# Substitutions in a nanobody directed at a DUF465 protein

The target was a DUF465 domain-containing protein from Aureimonas.

Target sequence: MGDQEQAALRLQASRLRQEHADFDAAINAMELLGCDRLQIQRMKKKKLAVKDRLQDVEDQIIPDISA

Starting nanobody, numbered sequentially along the chain: DVQLVESGGGSVQAGGSLRLSCAASGKTLSSLAVGWFRQAPGKEREGVAAGRWSGGITYYADSVKGRFTVSLDNAENTVYLQMNSLKPEDTALYYCAAQRVYSTSFYDEDEYDYWGQGTQVTVSS

This is the structural model for those sequences.
Amino acid sequence: MGDQEQAALRLQASRLRQEHADFDAAINAMELLGCDRLQIQRMKKKKLAVKDRLQDVEDQIIPDISA
Amino acid sequence: DVQLVESGGGSVQAGGSLRLSCAASGKTLSSLAVGWFRQAPGKEREGVAAGRWSGGITYYADSVKGRFTVSLDNAENTVYLQMNSLKPEDTALYYCAAQRVYSTSFYDEDEYDYWGQGTQVTVSS
């Protein structure tokens, strides 16, 4: 029963990790190019929102602690 | 989770050296991005140095390049900040911090989730 929920949470966490990494790379490139400061700020807020969601999902994942 | 404890702060005359330590429990620092921040009285907290040893990456603020070195001791699960040629402007409360989710924005405190209590560094002229 809970195995399917845990698998879905792990998949969601994987997708959120990728999304966060994409925002991180994009923001780095925008800063190097000297893009509009307000645009960069909005992107940073989006990245942090993804991080918050990722942390919430990860907090629901049961660690696999097999001896 | 991760507990971070700084040590090695103190008073030193300008031109002197200090080595700060950040010992961790809970997770190995070799798998995390770890940063040093400082806050001088009346100023905003600023990133000083950081490392991600699994990727061979280090970051230094312009104000400390060539004078400060960040390093990892895996055996002790401890990150060091070697501070040489200290100036009165380096006087601050120094914090060790670590990222839960990796970001290349090493200077941005919002990317750090685990924080120590800080250790005071005072540099007199």
């Amino acid at each position: 029963m809970g195995d399917q929920e845990q698998a879905a949470l792990r998949l969601q966490a994987s997708r959120l990790r990728q999304e966060h990494a994409d925002f991180d790379a994009a923001i780095n490139a925008m800063e190097l190019l000297g893009c509009d400061r307000l645009q960069i700020q909005r992107m940073k807020k989006k990245k942090l929102a993804v991080k918050d969601r990722l942390q919430d999902v990860e907090d629901q994942i049961i660690p696999d602690i097999s001896a | 989770d991760v507990q971070l404890v700084e040590s090695g702060g103190g008073s030193v005359q300008a031109g002197g050296s200090l080595r700060l330590s950040c010992a961790a429990s809970g997770k190995t620092l070799s798998s995390l991005a770890v940063g040093w921040f400082r806050q001088a009285p009346g100023k905003e907290r600023e990133g000083v140095a950081a490392g991600r040893w699994s990727g061979g990456i280090t970051y230094y603020a312009d104000s400390v390049k060539g004078r400060f070195t960040v390093s990892l001791d895996n055996a002790e699960n401890t990150v060091y900040l070697q501070m040489n040629s200290l100036k009165p402007e380096d006087t601050a409360l120094y914090y060790c911090a670590a990222q839960r989710v990796y970001s290349t924005s090493f200077y941005d405190e919002d990317e750090y989730d685990y924080w120590g209590q800080g250790t005071q560094v005072t540099v007199s002229s």

All structures were computed, and each reported shift in binding reflects how a predictive model rated the interface, with nothing measured.

## Acidic and polar side chains of CDR3

The first design made the change D110E in CDR3, the nanobody's third binding loop, and predicted binding was essentially unchanged. Asp110 had rested against the target's Leu48 and formed a backbone hydrogen bond with its Lys51. Glutamate, one methylene longer, did the same. A salt bridge also appeared between the binder's Asp108 and the target's Lys44, without evident gain. The starting nanobody remained the template, the best design so far and the basis for the next change.

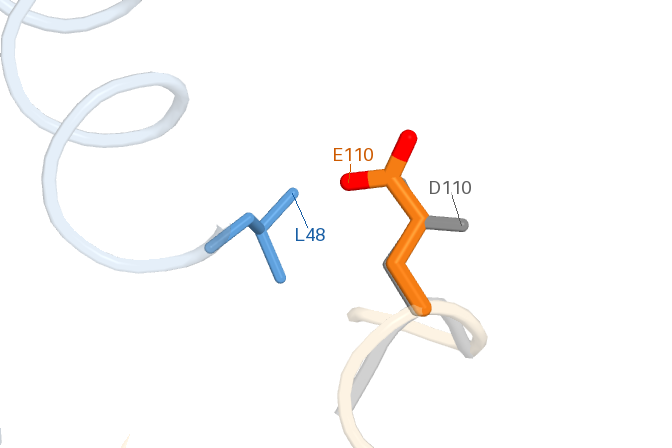
D110E beside the target's Leu48, with the old side chain in gray, the new one in orange and target residues in blue. Each close-up shows one of several predicted models, with close polar atoms joined by dashes; the text counts only contacts that most of the models share.

The pair T104D+Y112I was predicted to impair binding severely. Thr104 had been hydrogen-bonded to the target's Asp24, including through the backbone, whereas Tyr112 only grazed the target's Lys51. The variant could not be placed on the target with confidence. An aspartate facing Asp24 would plausibly be repelled, although the loss of the Tyr112 ring may also have contributed.

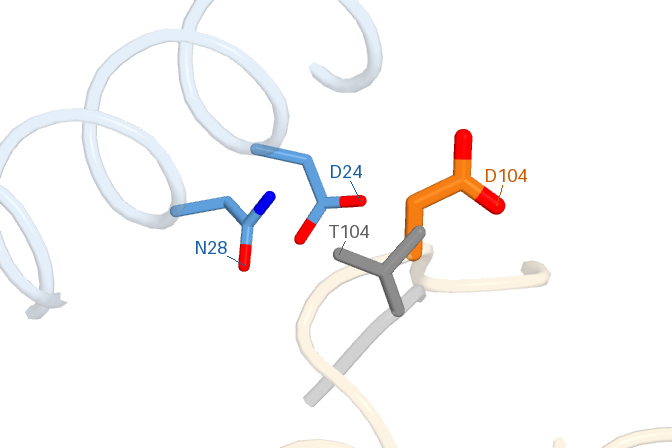
T104D with the target's Asp24 and Asn28.

With D113E, predicted affinity fell sharply. The template's Asp113 formed a salt bridge with the target's Lys51 and a hydrogen bond with its Gln55, but the glutamate variant gave no reliable complex. Since the charge was conserved, the site appeared to depend on the shorter reach of aspartate.

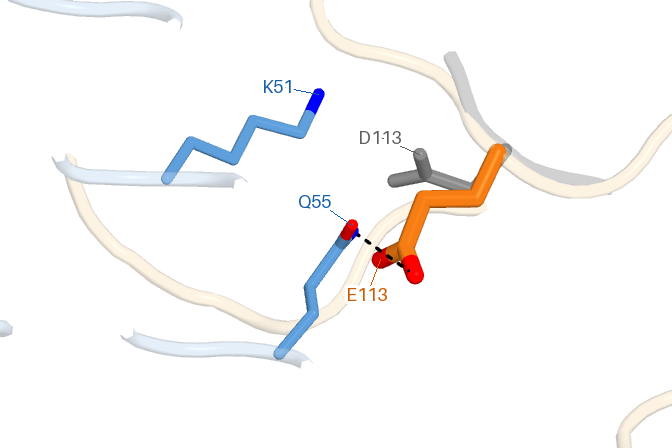
D113E with the target's Lys51 and Gln55.

E111Q+D113L was computed to be highly unfavorable. It removed the carboxylates that paired Glu111 with the target's Lys47 and Asp113 with its Lys51, and the binding mode became uncertain. Leaving these lysines without acidic partners was a likely cause, though the cost could not be divided between the changes.

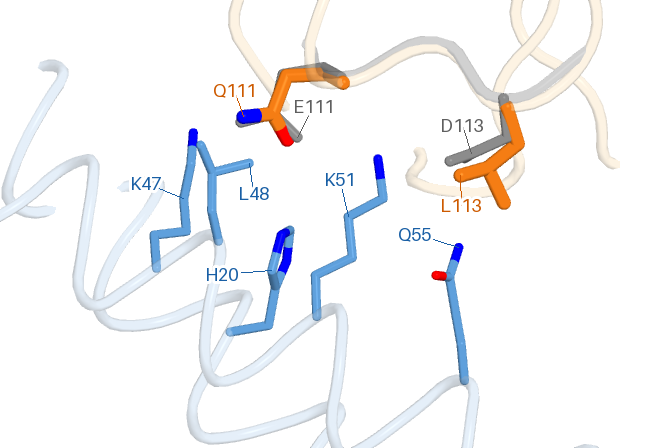
E111Q+D113L laid onto the template's pose, with the target's His20, Lys47, Leu48, Lys51 and Gln55.

## Side chains facing His20, Glu31 and Lys47

Y102E left predicted affinity about where it was. The binder's Tyr102 made only glancing contact with the target's His20, as did the glutamate, so the ring seemed to contribute little directly. Elsewhere, the binder's Thr104 settled against the target's Asp24, and the bridge from Asp108 to the target's Lys44 appeared again. The change was not kept.

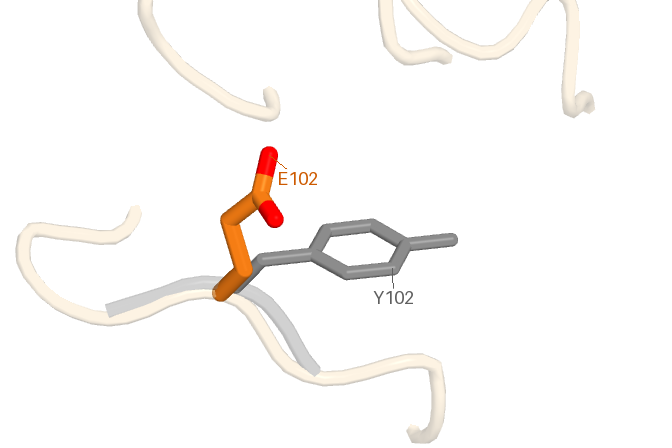
Y102E, with no target residue near enough to be drawn.

The design carrying Y107P was predicted to bind more weakly. Tyr107 had formed a hydrogen bond with the target's Glu31, and with proline there the model found no dependable arrangement. Proline removes that bond, but it also restricts the backbone and lacks an amide hydrogen, so it may have distorted the loop.

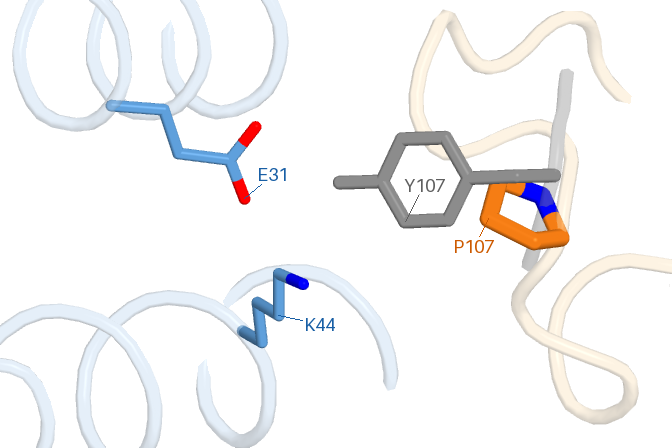
Y107P with the target's Glu31 and Lys44.

Predicted binding was much weaker after E111W. A bulky, neutral indole replaced the carboxylate that had bridged to the target's Lys47, and no convincing complex emerged. This single change suggested that position 111 needed its charge, lacked room for a large ring, or both.

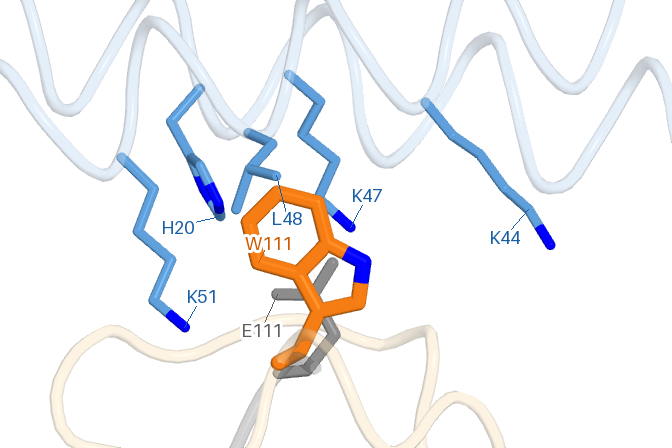
E111W among the target's His20, Lys44, Lys47, Leu48 and Lys51.

R100L+S103H was predicted to impair binding greatly. Arg100 had lain against the target's Gln55 and formed salt bridges with its Glu58 and Asp59, while Ser103 was hydrogen-bonded to the target's Asp24 and Lys47. The variant's placement was unresolved. Leucine can make no polar side-chain contacts, and histidine may have been too large for the serine's site, so either could have been responsible.

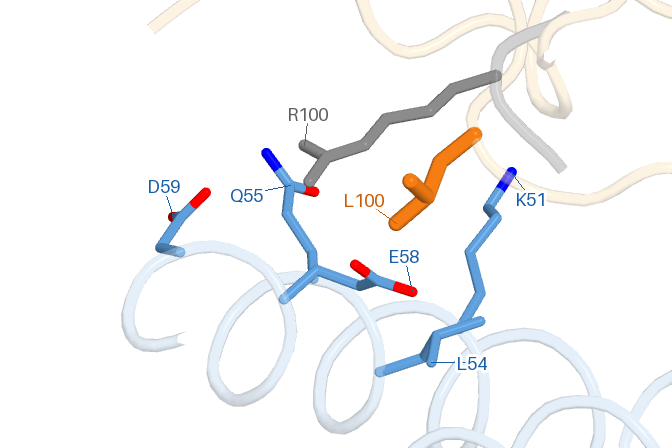
R100L with the target's Lys51, Leu54, Gln55, Glu58 and Asp59.

Y107L was predicted to improve binding, and this design became the template. The hydrogen bond to the target's Glu31 was lost, and leucine made no persistent contact in its place. Other binder residues adjusted: Ser105 gained a hydrogen bond to the target's Lys47, Thr104 nestled against Asp24, and Arg100 gained a hydrogen bond to Gln55. Arg100 also lost its bridge to Asp59, and Asp113 its bond to Gln55. The benefit was therefore probably indirect, arising from how the loop sat. It also suggested that proline's penalty had come from the backbone, since the Glu31 bond proved dispensable.

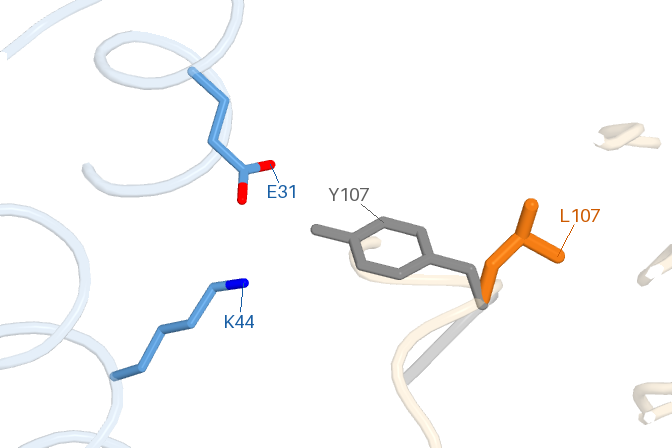
Y107L with the target's Glu31 and Lys44.

## Contacts around Lys44, Lys51 and Asp24

On the Leu107 template, D108E was computed to be unfavorable. Both the original aspartate and the glutamate formed a salt bridge with the target's Lys44. The binder's Arg100 traded its hydrogen bond to the target's Gln55 for a bridge to Asp59, and Asp113 recovered its own bond to Gln55. These contacts did not clearly explain the decline, although the longer side chain may have shifted the loop.

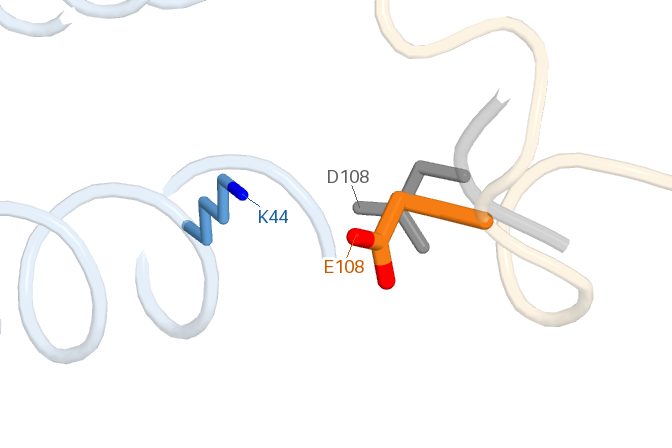
D108E with the target's Lys44.

T104S had no appreciable effect on predicted binding and was not adopted. Serine preserved the hydrogen bonds to the target's Asp24 but gave up threonine's close packing against it, and the binder's Arg100 lost its bond to the target's Gln55. The hydroxyl and backbone thus seemed to matter more at position 104 than the methyl group.

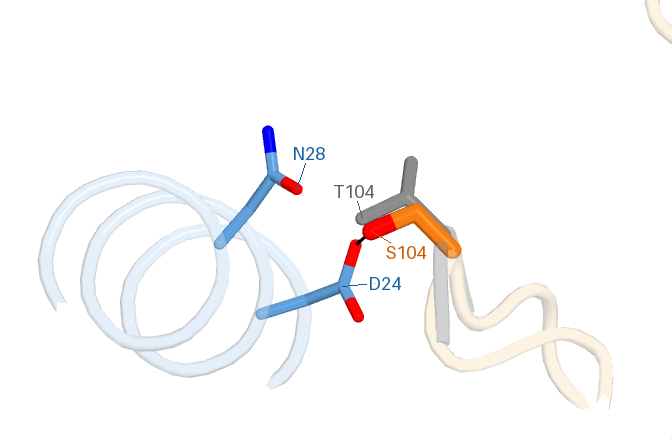
T104S with the target's Asp24 and Asn28.

Predicted affinity dropped steeply with R100K+D113N. In the template, Arg100 engaged the target's Gln55 and Glu58, and Asp113 bridged to its Lys51. The variant had no well-defined position on the target. Lysine retained the positive charge, whereas asparagine removed the negative one. The lost Lys51 bridge was thus a plausible cause, consistent with the earlier results at position 113, but it was not tested alone.

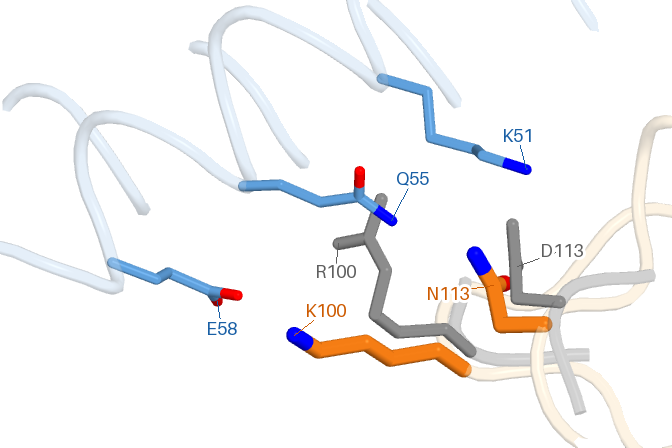
R100K+D113N with the target's Lys51, Gln55 and Glu58.

D110E was then made on the Leu107 template, where predicted binding was stronger, and it was carried forward. As before, glutamate kept the contact with the target's Leu48 and the backbone hydrogen bond with its Lys51. The binder's Arg100 regained the salt bridge to the target's Asp59 and released its hydrogen bond to Gln55. That exchange had also accompanied D108E, so it could hardly explain the gain alone. A change that was neutral beside Tyr107 was favorable beside Leu107, showing that its value depended on the rest of the loop.

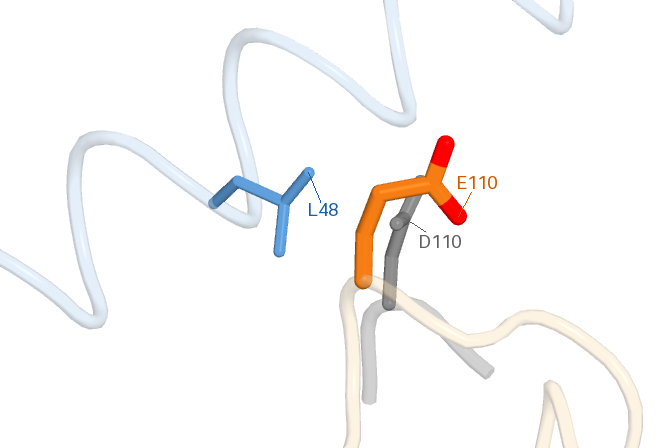
D110E on the Leu107 template, beside the target's Leu48.

The D108S design was predicted to bind far more weakly. Serine could not replace the salt bridge from Asp108 to the target's Lys44, and the model no longer settled on a complex. Together with D108E, this implied that both the charge and the length of aspartate suited the position.

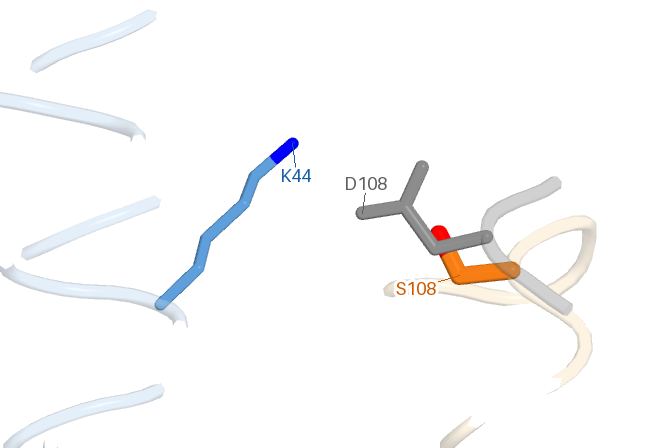
D108S with the target's Lys44.

S103D+D108W was computed to be strongly unfavorable, and its pose was unreliable. Ser103 had been hydrogen-bonded to the target's Asp24 and Lys47, and an aspartate there would bring like charges together at Asp24. Tryptophan meanwhile removed the acidic partner of the target's Lys44. Because D108S alone had caused a large loss, the pair revealed little about S103D itself.

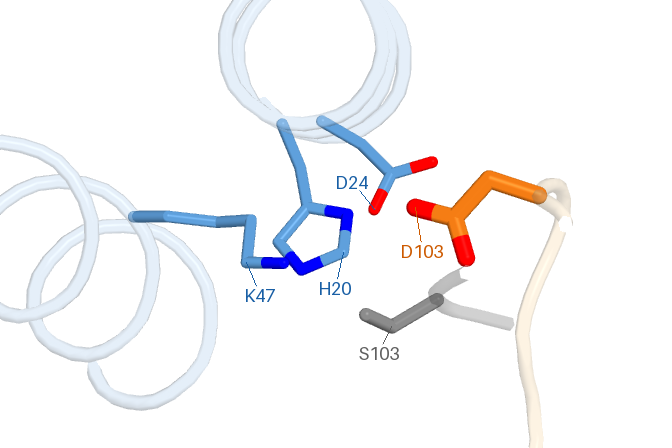
S103D laid onto the template's pose, with the target's His20, Asp24 and Lys47.

S103Y on its own was predicted to impair binding markedly, again leaving no trustworthy complex. Serine's small hydroxyl can both donate and accept hydrogen bonds, which suited a site between the target's acidic Asp24 and basic Lys47. Tyrosine carries its hydroxyl at the far end of a ring, probably too distant and too bulky to serve.

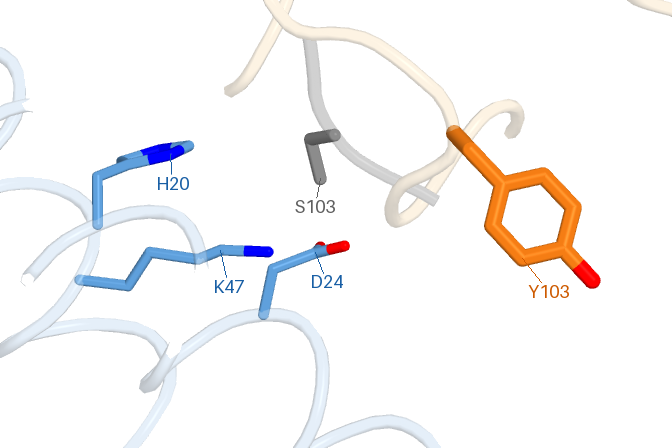
S103Y laid onto the template's pose, with the target's His20, Asp24 and Lys47.

## The start of CDR3

With R100H, predicted affinity fell. Histidine still lay against the target's Gln55, but arginine's salt bridges to Glu58 and Asp59 gave way to a hydrogen bond with Glu58. A shorter, mostly neutral side chain was presumably a poorer match for this acidic patch, and nothing else compensated.

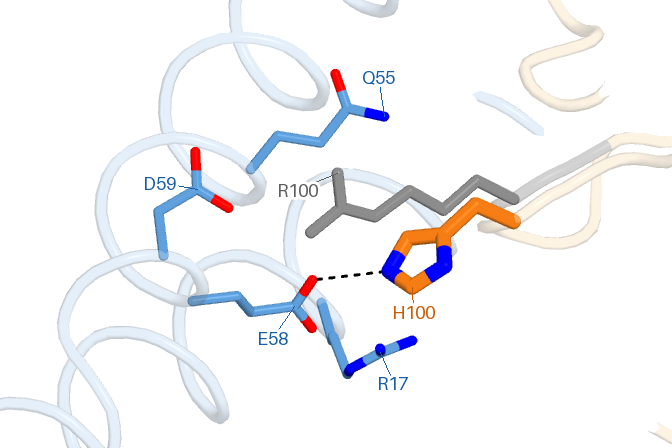
R100H with the target's Arg17, Gln55, Glu58 and Asp59.

The R100K+V101W design was predicted to bind more tightly and became the template. Lys100 was hydrogen-bonded to the target's Gln55 and made neither of arginine's salt bridges. Val101 had contacted the target's His20, Lys51 and Leu54, whereas tryptophan left His20, kept Lys51 and Leu54, and extended to Arg17, Gln55 and Glu58. The binder's Glu111 also gained a hydrogen bond to the target's His20. An indole can cover both a leucine and the aliphatic stems of long polar residues, and this broader packing may have outweighed the lost bridges. Neither change was tried alone, so the gain belonged to the pair.

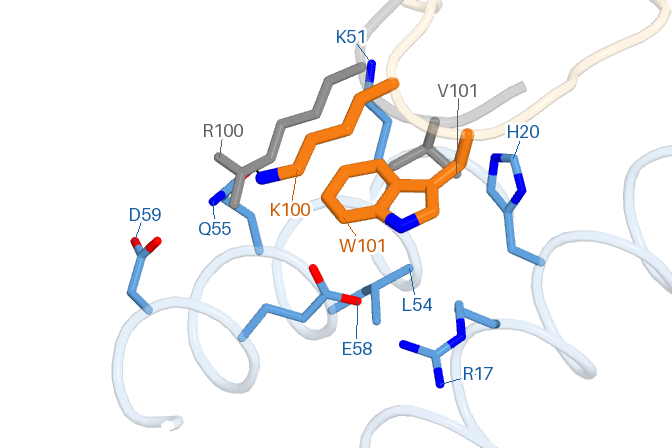
R100K+V101W with the target's Arg17, His20, Lys51, Leu54, Gln55, Glu58 and Asp59.

After Y102N+E110D, predicted binding was far weaker. Asn102, like tyrosine, only brushed the target's His20, and Asp110 kept the same contacts with its Leu48 and Lys51 as glutamate. The binder's Glu111 even gained a backbone hydrogen bond to Lys51. The contacts did not account for the loss. The pair reversed an earlier favorable change, but the contribution of Y102N remained unknown.

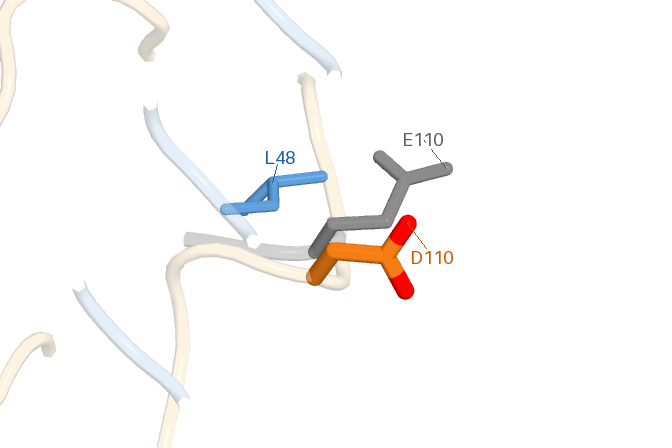
E110D beside the target's Leu48.

## The interface as a whole

The best design carried R100K+V101W+Y107L+D110E. It was predicted to bind much more tightly than the starting nanobody, although its modelled interface was only moderately confident.

Final sequence: DVQLVESGGGSVQAGGSLRLSCAASGKTLSSLAVGWFRQAPGKEREGVAAGRWSGGITYYADSVKGRFTVSLDNAENTVYLQMNSLKPEDTALYYCAAQKWYSTSFLDEEEYDYWGQGTQVTVSS

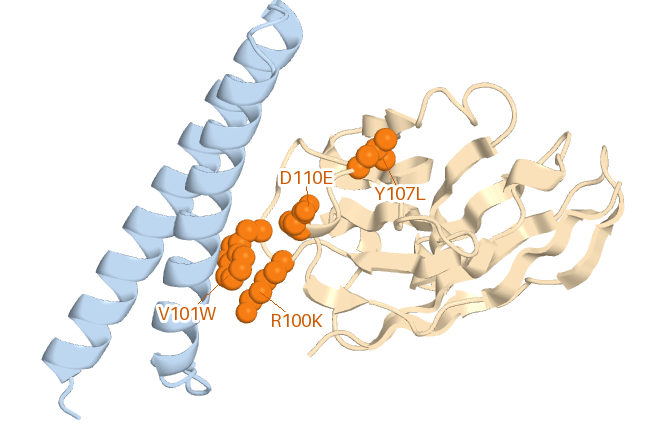
The final complex, with the target in pale blue, the binder in pale orange and the side chains that differ from the start as orange spheres.

The predictions favored a CDR3 that met the lysines of the target's helices with acidic side chains: Asp108 for Lys44, Glu111 for Lys47 and Asp113 for Lys51. Every design that neutralized one of these acids lost heavily, and lengthening either aspartate was also unfavorable. Near the target's Asp24, they favored small hydroxyl residues, namely serine at binder position 103 and threonine or serine at 104, with Ser105 bonding to Lys47. A large ring at 103 was disfavored, as were the paired changes that placed an acid at 103 or 104.

Around the target's Leu54, Gln55 and Glu58, the preferred combination was a broadly packed Trp101 with Lys100, while histidine at 100 was poorer than arginine beside Val101. Leucine was favored at binder position 107 despite making no lasting contact, and with it in place glutamate was preferred at 110, against the target's Leu48. The predictions argued against proline at 107, bulk in place of Glu111, and the assumption that a change was harmless because it conserved charge.